The starting design is a 63-residue helical minibinder against a threonine transporter from Alphaproteobacteria. It lays its first and third helices across a mostly helical patch of the target.

Target sequence: MTPASASPRREGRIFNSPLEHGLRMLFILNANEGRSADLQRLVSFDYLLVHSGDADGPESLHPAVPFRGGELLVKREALSMGLDRMFSRELIDKRFDHSGITYASNALTAAFLALLASDYARQLAIRARWTIATFGELDDRALDDFMSERIGKWGAEFNRVGSLEKLVL

Starting design: DDEEKKEFFKNFKKLLAYLEKHGSDMYEALKDLFEKYKDIYKKNSGELSIEDLEKGLIKVLLE

Backbone model:
């Protein structure tokens, strides 16, 4: 591992598996201090964690992509699989409430994360704490509106460069 | 460094105590890893970096 460049690693994309998504969710759920969140909310938090610079947070861990809406769609399945992996290892709780299935940290979440002292783990923890401190009190509608506005803005700019929308009267 | 590794082992013991108390299926595999790491560290404390210890833990627990 060569941390000198501070750039995202290409090996990270190759190994950006459900396992990697699950690991990031441990940091998010731990920062959320046992409060539950459903898959949609966690997709938004994961995006903000790795693209924190898009929302005026710490420097982003992942490079900017031209179609951020597409990134969110692709990540949904991997995140769901990662959450199931963490649950099967007892590292998080799965709950059922009025809104459906939700996820939350437990005591093992914190105990496991305490063992992760690498620079990368520290950077994940910082951004997870920032994500929850900034967006954790938003209800689901407010969070979804924020994400839609930001993703729509970036998507609209991308479409205007290379789309047929300019042919519309 | 050696202080980070000592902290790692201290926290690993706490994790093992928790897993044992709650009858976790992961207890035996992680106990075996802990003993392996202790033996390597005693023979050559510099052989495994903190990143190596962390990677092995993630592999055993999450894979």
């Amino acid at each position: 591992m060569t941390p000198a460049s501070a750039s995202p690693r290409r090996e990270g994309r190759i190994f950006n598996s459900p396992l990697e998504h699950g690991l990031r969710m441990l940091f998010i759920l731990n920062a959320n201090e046992g409060r539950s969140a459903d898959l949609q909310r966690l997709v938004s938090f994961d995006y903000l964690l790795v693209h924190s610079g898009d929302a005026d947070g710490p420097e982003s861990l992942h490079p900017a992509v031209p179609f951020r809406g597409g990134e969110l769609l692709v990540k949904r399945e991997a995140l769901s699989m990662g959450l199931d992996r963490m649950f099967s290892r007892e590292l998080i709780d799965k709950r059922f409430d009025h809104s459906g299935i939700t996820y939350a940290s437990n005591a093992l979440t914190a105990a496991f994360l305490a063992l992760l002292a690498s620079d990368y783990a520290r950077q994940l923890a910082i951004r997870a704490r920032w994500t929850i401190a900034t967006f954790g009190e938003l209800d689901d509608r407010a969070l979804d509106d924020f994400m839609s506005e930001r993703i729509g803005k970036w998507g609209a700019e991308f479409n205007r460069v290379g789309s047929l929308e300019k042919l519309v009267l | 460094d050696d202080e980070e590794k000592k902290e790692f082992f201290k926290n690993f013991k706490k994790l093992l105590a928790y897993l044992e108390k709650h009858g976790s299926d992961m207890y035996e595999a992680l106990k075996d890893l802990f003993e392996k790491y202790k033996d390597i560290y005693k023979k050559n404390s510099g052989e495994l970096s903190i990143e190596d210890l962390e990677k092995g833990l993630i592999k055993v627990l999450l894979e």

Phe8, Asn11, Phe12 and Leu15 of binder helix 1 surround target Leu115. Helix 3 runs from target Ser118 past Phe112 to Arg85, and helix 2 rests Met26 on target Arg89. All structures and binding effects described here are computed, and none has been measured.

Trial 1 makes E54K in helix 3, where the glutamate touches target Leu116 and hydrogen-bonds to target Ala117 and Ser118. The result is a predicted loss, and the starting design remains the running best. No reliable pose emerges, so contacts cannot explain it.

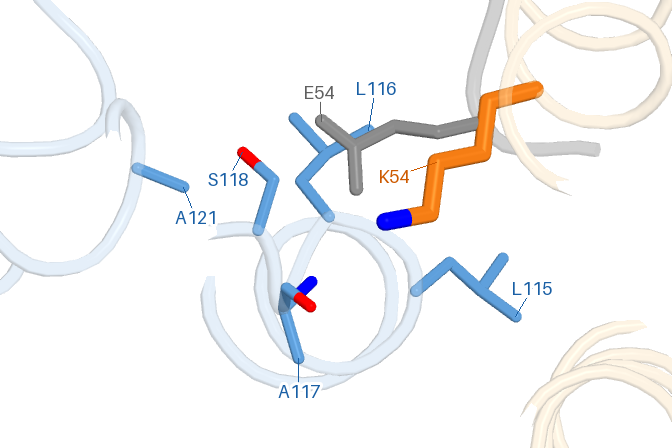
E54K near target Leu116, Ala117 and Ser118, with the old side chain gray, the new one orange and target residues blue. Throughout, dashed lines are the polar contacts of just the one model drawn; the text goes by what most predictions agree on, which may be fewer bonds.

Trial 2 makes H22R in helix 1, replacing a histidine with no lasting target contact. A large predicted gain makes this the running best. Arg22 lies against target Leu108 and forms a salt bridge with target Glu90, which also gains a hydrogen bond from binder Ser24. Arginine's reach and positive charge probably secure this edge of the interface.

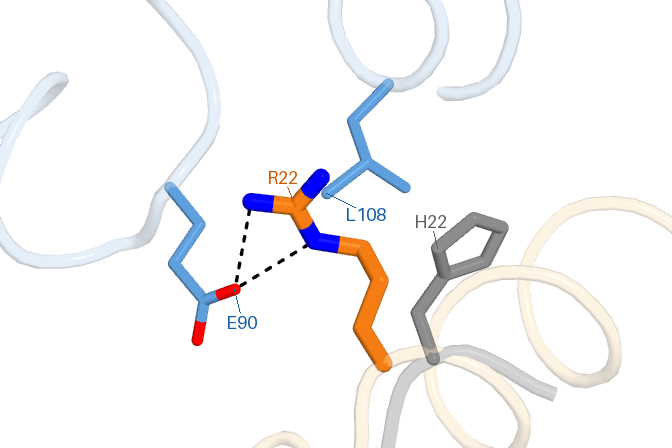
H22R beside target Glu90 and Leu108.

Trial 3 makes S24V at the loop serine that hydrogen-bonds to target Glu90. It brings a large predicted loss. Valine still touches the glutamate but has no hydroxyl to offer it, which likely leaves a charged group poorly partnered.

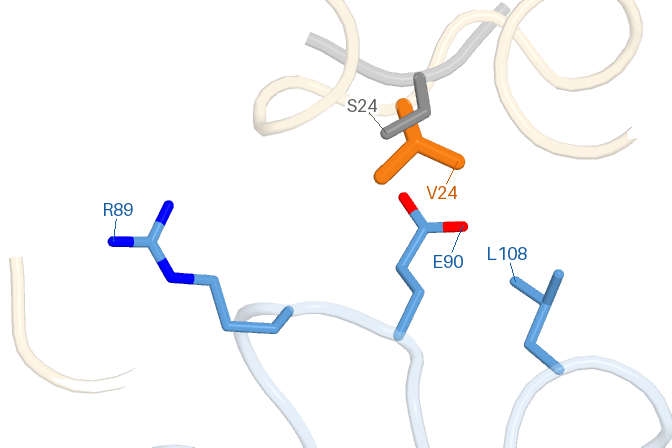
S24V with target Arg89, Glu90 and Leu108.

Trial 4, R22Q, replaces the arginine touching target Glu90 and Leu108. A predicted loss follows. The shorter, neutral glutamine holds neither residue, supporting the idea that length and charge matter here.

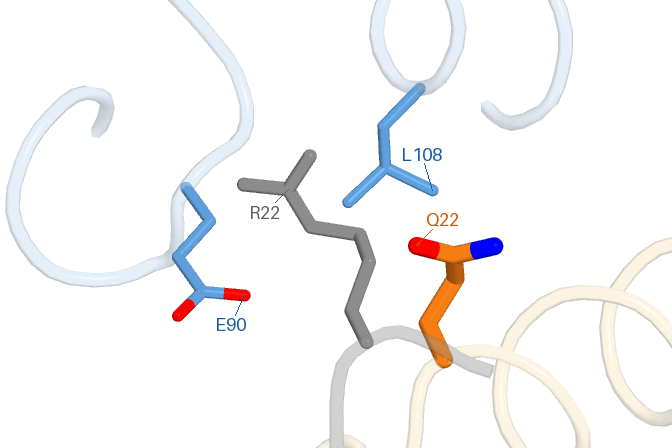
R22Q beside target Glu90 and Leu108.

Trial 5 pairs E54R, at the glutamate bonded to target Ala117 and Ser118, with L62I, at a helix 3 leucine touching target Leu19, Met86 and Phe112. The predicted loss is large. Ile62 keeps those contacts, while Arg54 bonds instead to the backbone of target Leu115, and helix 1 loses some of its hold. The binder may be shifted, though neither substitution can be blamed alone.

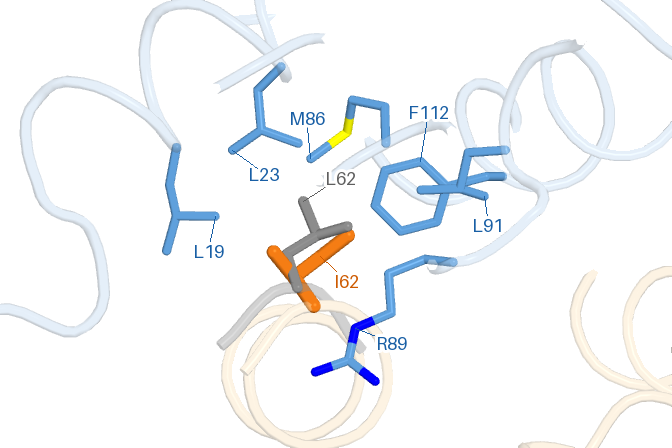
L62I among target Leu19, Met86 and Phe112.

Trial 6 makes N11F in helix 1, where asparagine touches target Leu115 and hydrogen-bonds to the backbone of target Ala114. This gives a large predicted loss. Phenylalanine retains the leucine contact, but its ring cannot make the bond, and its bulk may explain why helix 3 also loses contacts.

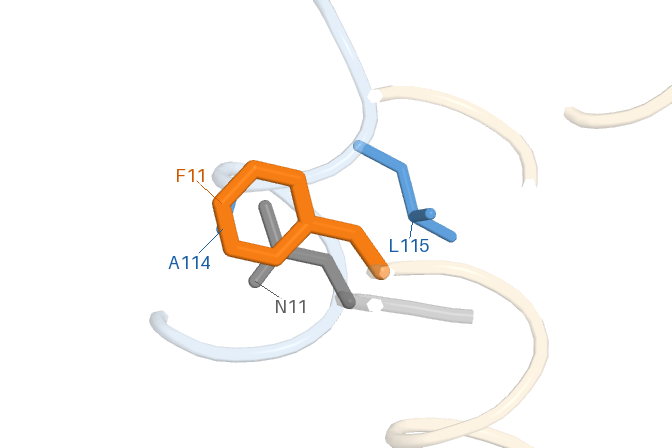
N11F beside target Ala114 and Leu115.

Trial 7, E54D, shortens the side chain bonded to target Ala117 and Ser118. The outcome is a predicted loss. Aspartate preserves the bonds, but binder Asn11 loses its own and binder Arg22 leaves target Leu108. Making the same bonds with less reach may tilt helix 1 away.

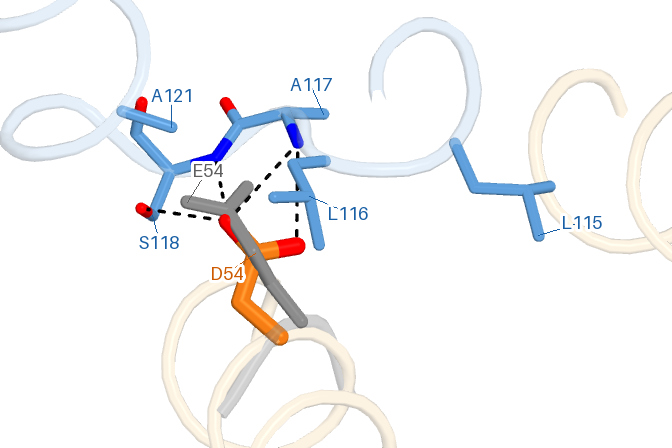
E54D near target Ala117 and Ser118, with the old binder laid onto the new pose.

Trial 8 combines R22F, at the salt bridge to target Glu90, with L57F, at a helix 3 leucine against target Phe112 and Leu115. Together they produce a large predicted loss. The binder cannot be placed with confidence, so lost charge pairing and crowding by the new rings are only possible causes.

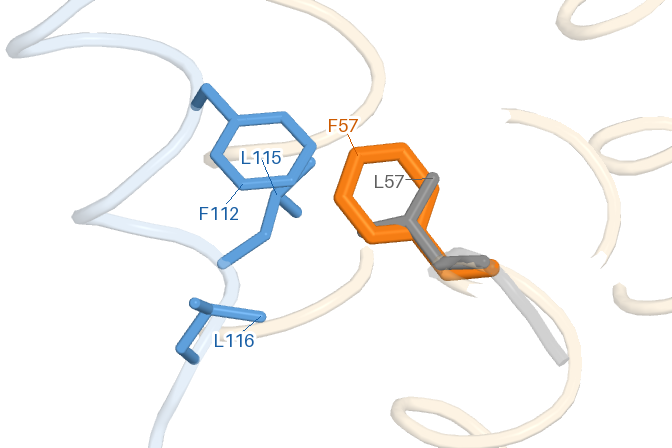
L57F with target Phe112, Leu115 and Leu116.

Trial 9 makes E51N in helix 3, where glutamate rests on target Ser118. Predicted binding is about unchanged, and the substitution is not kept. Asparagine only grazes the serine, suggesting that this contact contributes little.

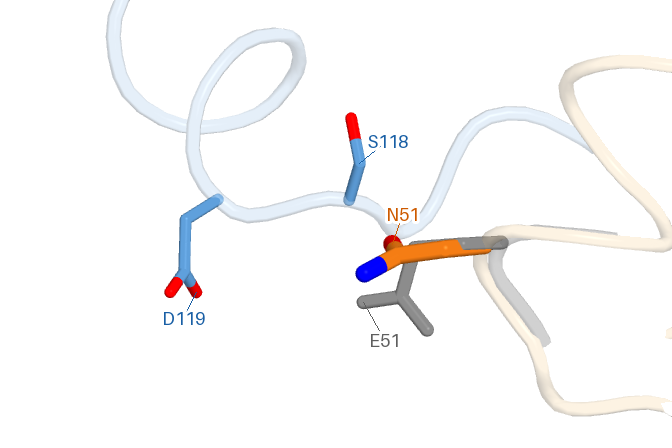
E51N near target Ser118 and Asp119.

Trial 10 joins R22Q and E54D, changing the partners of target Glu90 and of the target's Ala117 and Ser118 loop. The pair gives a predicted loss, as each did alone. Gln22 disengages, and Asp54 keeps its bonds while binder Asn11 again loses its own, so the same weaknesses probably recur.

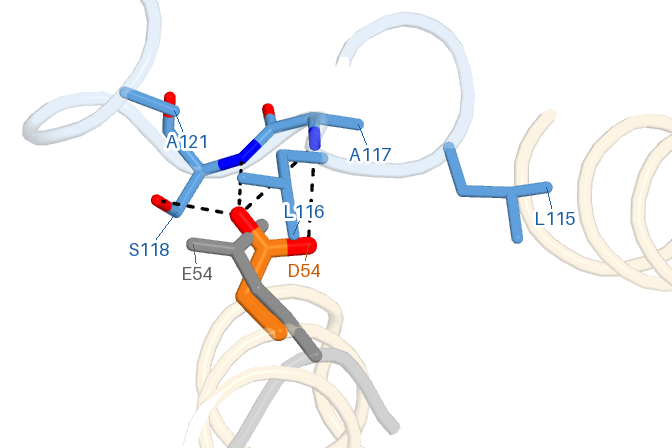
E54D beside target Leu116, Ala117 and Ser118.

Trial 11 makes L15W in helix 1 and L61K in helix 3. The first leucine touches target Ala111 and Leu115, the second target Leu91 and Phe112. A large predicted loss results, with no dependable pose. Tryptophan may be too bulky, or lysine's charge ill suited to a nonpolar surface, but the effects cannot be separated.

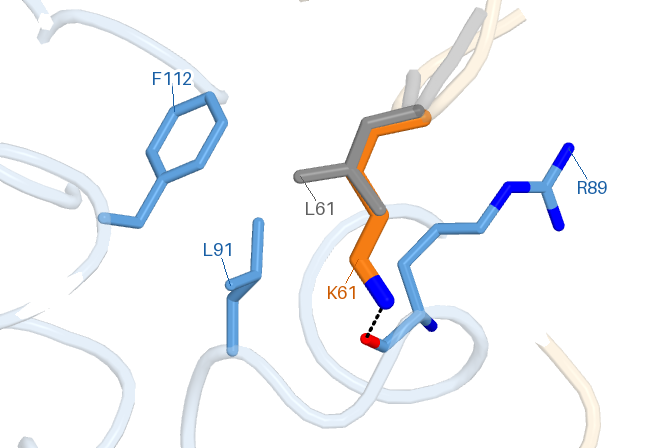
L61K among target Arg89, Leu91 and Phe112.

Trial 12, F8R, replaces a helix 1 ring lying on target Leu115. The predicted loss is large. Arginine still reaches that leucine, but binder Asn11 and Leu15 come off it, suggesting that the charged side chain disrupts the cluster around it.

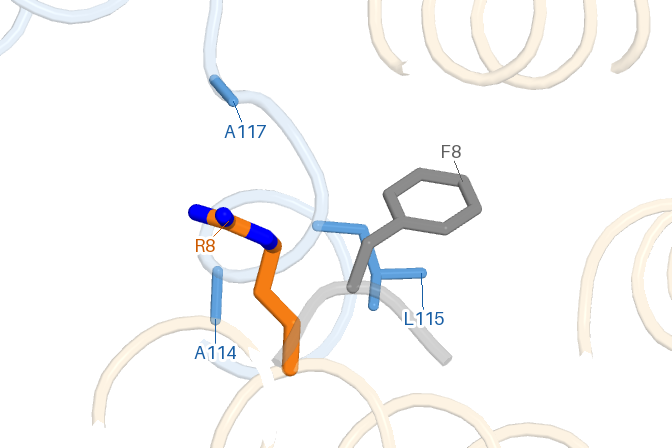
F8R near target Ala114, Leu115 and Ala117.

Trial 13 makes I50Y in helix 3, where isoleucine just brushes target Ala117. It yields a large predicted loss. Tyrosine meets the alanine more fully, but binder Ser24 loses its bond to target Glu90 and binder Ile58 leaves target Leu116. Accommodating the ring seems to cost more than it adds.

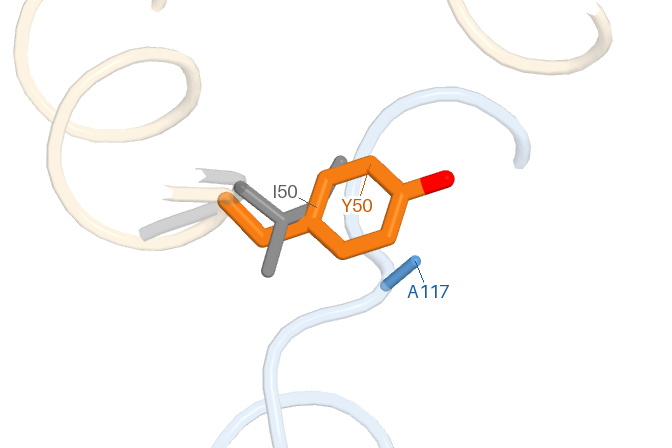
I50Y beside target Ala117, with the old binder laid onto the new pose.

Trial 14, N11Y, returns to the asparagine bonded to the backbone of target Ala114. The outcome is a large predicted loss. Tyrosine touches target Ala114 and Leu115 without making that bond, and binder Ser24 loses its bond too. As with phenylalanine, a ring appears a poor replacement for the small amide.

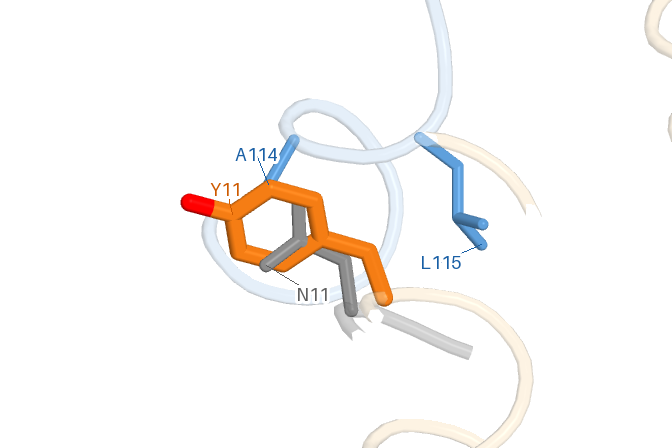
N11Y beside target Ala114 and Leu115.

Trial 15 combines Y18W, at a helix 1 tyrosine on target Leu108 and Ala111, with L62Q, at the leucine on target Leu19, Met86 and Phe112. This is a predicted loss. Trp18 trades target Ala111 for Ala107, and Gln62 gives up target Met86 and Phe112. Weaker packing around target Leu115 may contribute, but which substitution is responsible is unclear.

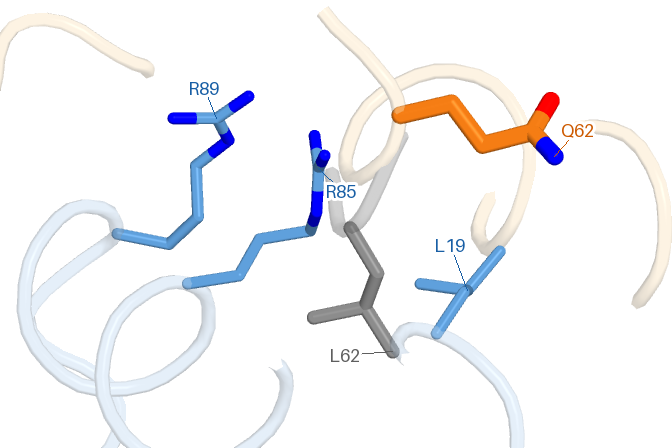
L62Q near target Leu19, Arg85 and Arg89, with the old binder laid onto the new pose.

Trial 16, E54A, trims away the carboxylate bonded to target Ala117 and Ser118. The prediction hardly moves, and the running best stands. Alanine only skims target Leu115 and Leu116, and binder Asn11 loses its hydrogen bond. The glutamate's bonds apparently add little, perhaps because water serves as well, and losing the Asn11 bond need not be costly in itself.

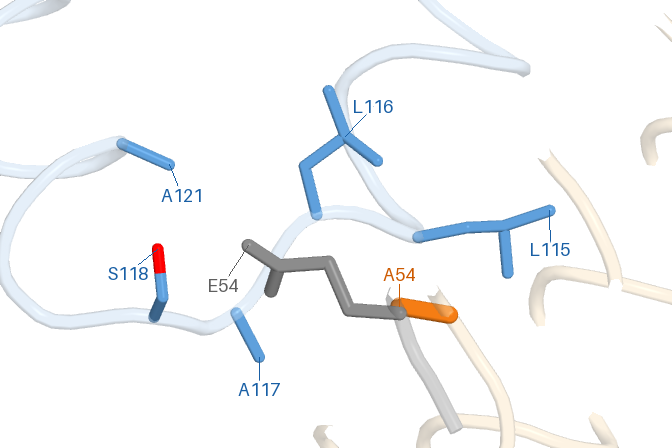
E54A near target Leu115, Leu116, Ala117 and Ser118.

Trial 17 makes L62S at the leucine touching target Leu19, Met86 and Phe112. There is essentially no predicted change, and leucine stays. Serine retains only the backbone hydrogen bond to target Arg85, but new packing by binder Leu15, Ile50 and Ile58 may compensate.

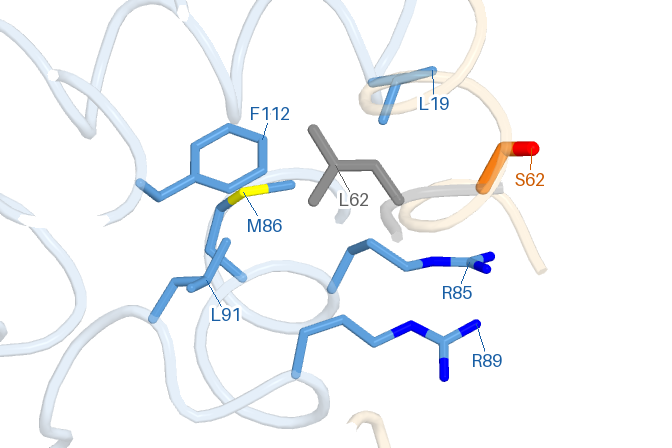
L62S among target Leu19, Arg85, Met86 and Phe112.

Trial 18 makes M26Q in helix 2, where methionine leans on target Arg89. It earns a predicted gain and becomes the running best. Glutamine keeps the contact and adds a hydrogen bond to that arginine's backbone, the likely benefit of an amide on a chain of similar length.

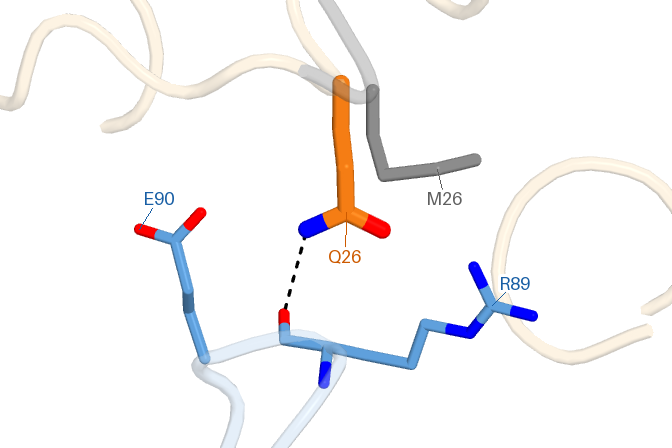
M26Q beside target Arg89 and Glu90.

Trial 19 pairs E54V, at the glutamate bonded to target Ala117 and Ser118, with L61Y, at the leucine on target Leu91 and Phe112. The result is a predicted gain, and both are kept. Val54 makes little contact. Tyr61 preserves the leucine's contacts, lies against target Arg89 and adds a hydrogen bond to its backbone, while binder Gln26 lets go of that residue. Tyrosine's mix of ring and hydroxyl could explain the gain, but neither substitution is tested alone.

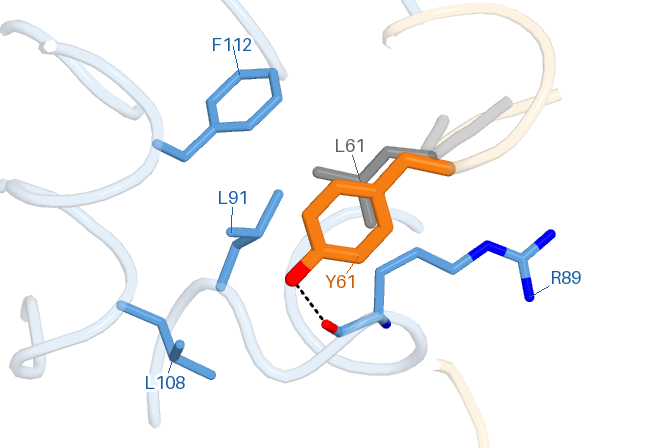
L61Y among target Arg89, Leu91 and Phe112.

The best design overall carries H22R, M26Q, E54V and L61Y, with a confidently modelled interface and a large predicted gain over the start.

Final design: DDEEKKEFFKNFKKLLAYLEKRGSDQYEALKDLFEKYKDIYKKNSGELSIEDLVKGLIKVYLE

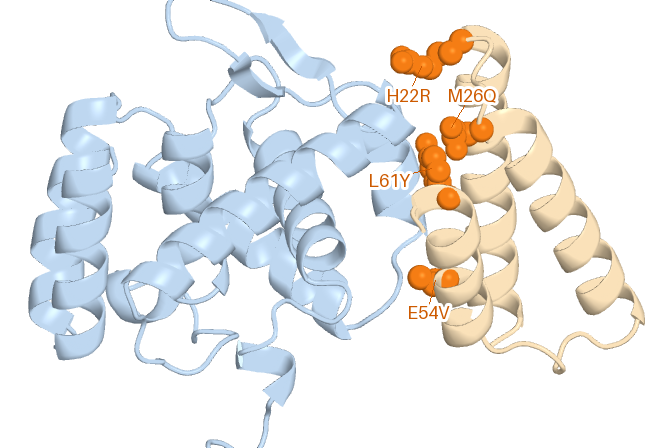
The final complex, with the target pale blue, the binder pale orange and side chains that differ from the start as orange spheres.

Against this target, the predictions favor a nonpolar center with specific polar partners at its edge. Binder Phe8, Leu15, Tyr18, Leu19 and Leu57 cover the target helix bearing Leu108, Phe112 and Leu115, with a small amide at binder position 11 beside target Ala114. Target Glu90 is best served by a long, positive side chain at 22, the clearest single gain, and a hydroxyl at 24. The backbone of target Arg89 appears to reward a hydrogen-bonding partner, either glutamine at 26 or, in the design with Val54, tyrosine at 61.

Binder positions 51, 54 and 62 tolerate asparagine, alanine and serine respectively, so their original side-chain contacts look dispensable. The predictions disfavor aromatic rings at 11, tyrosine at 50, arginine at 8, lysine or aspartate at 54, and substitutions that remove either polar partner of target Glu90.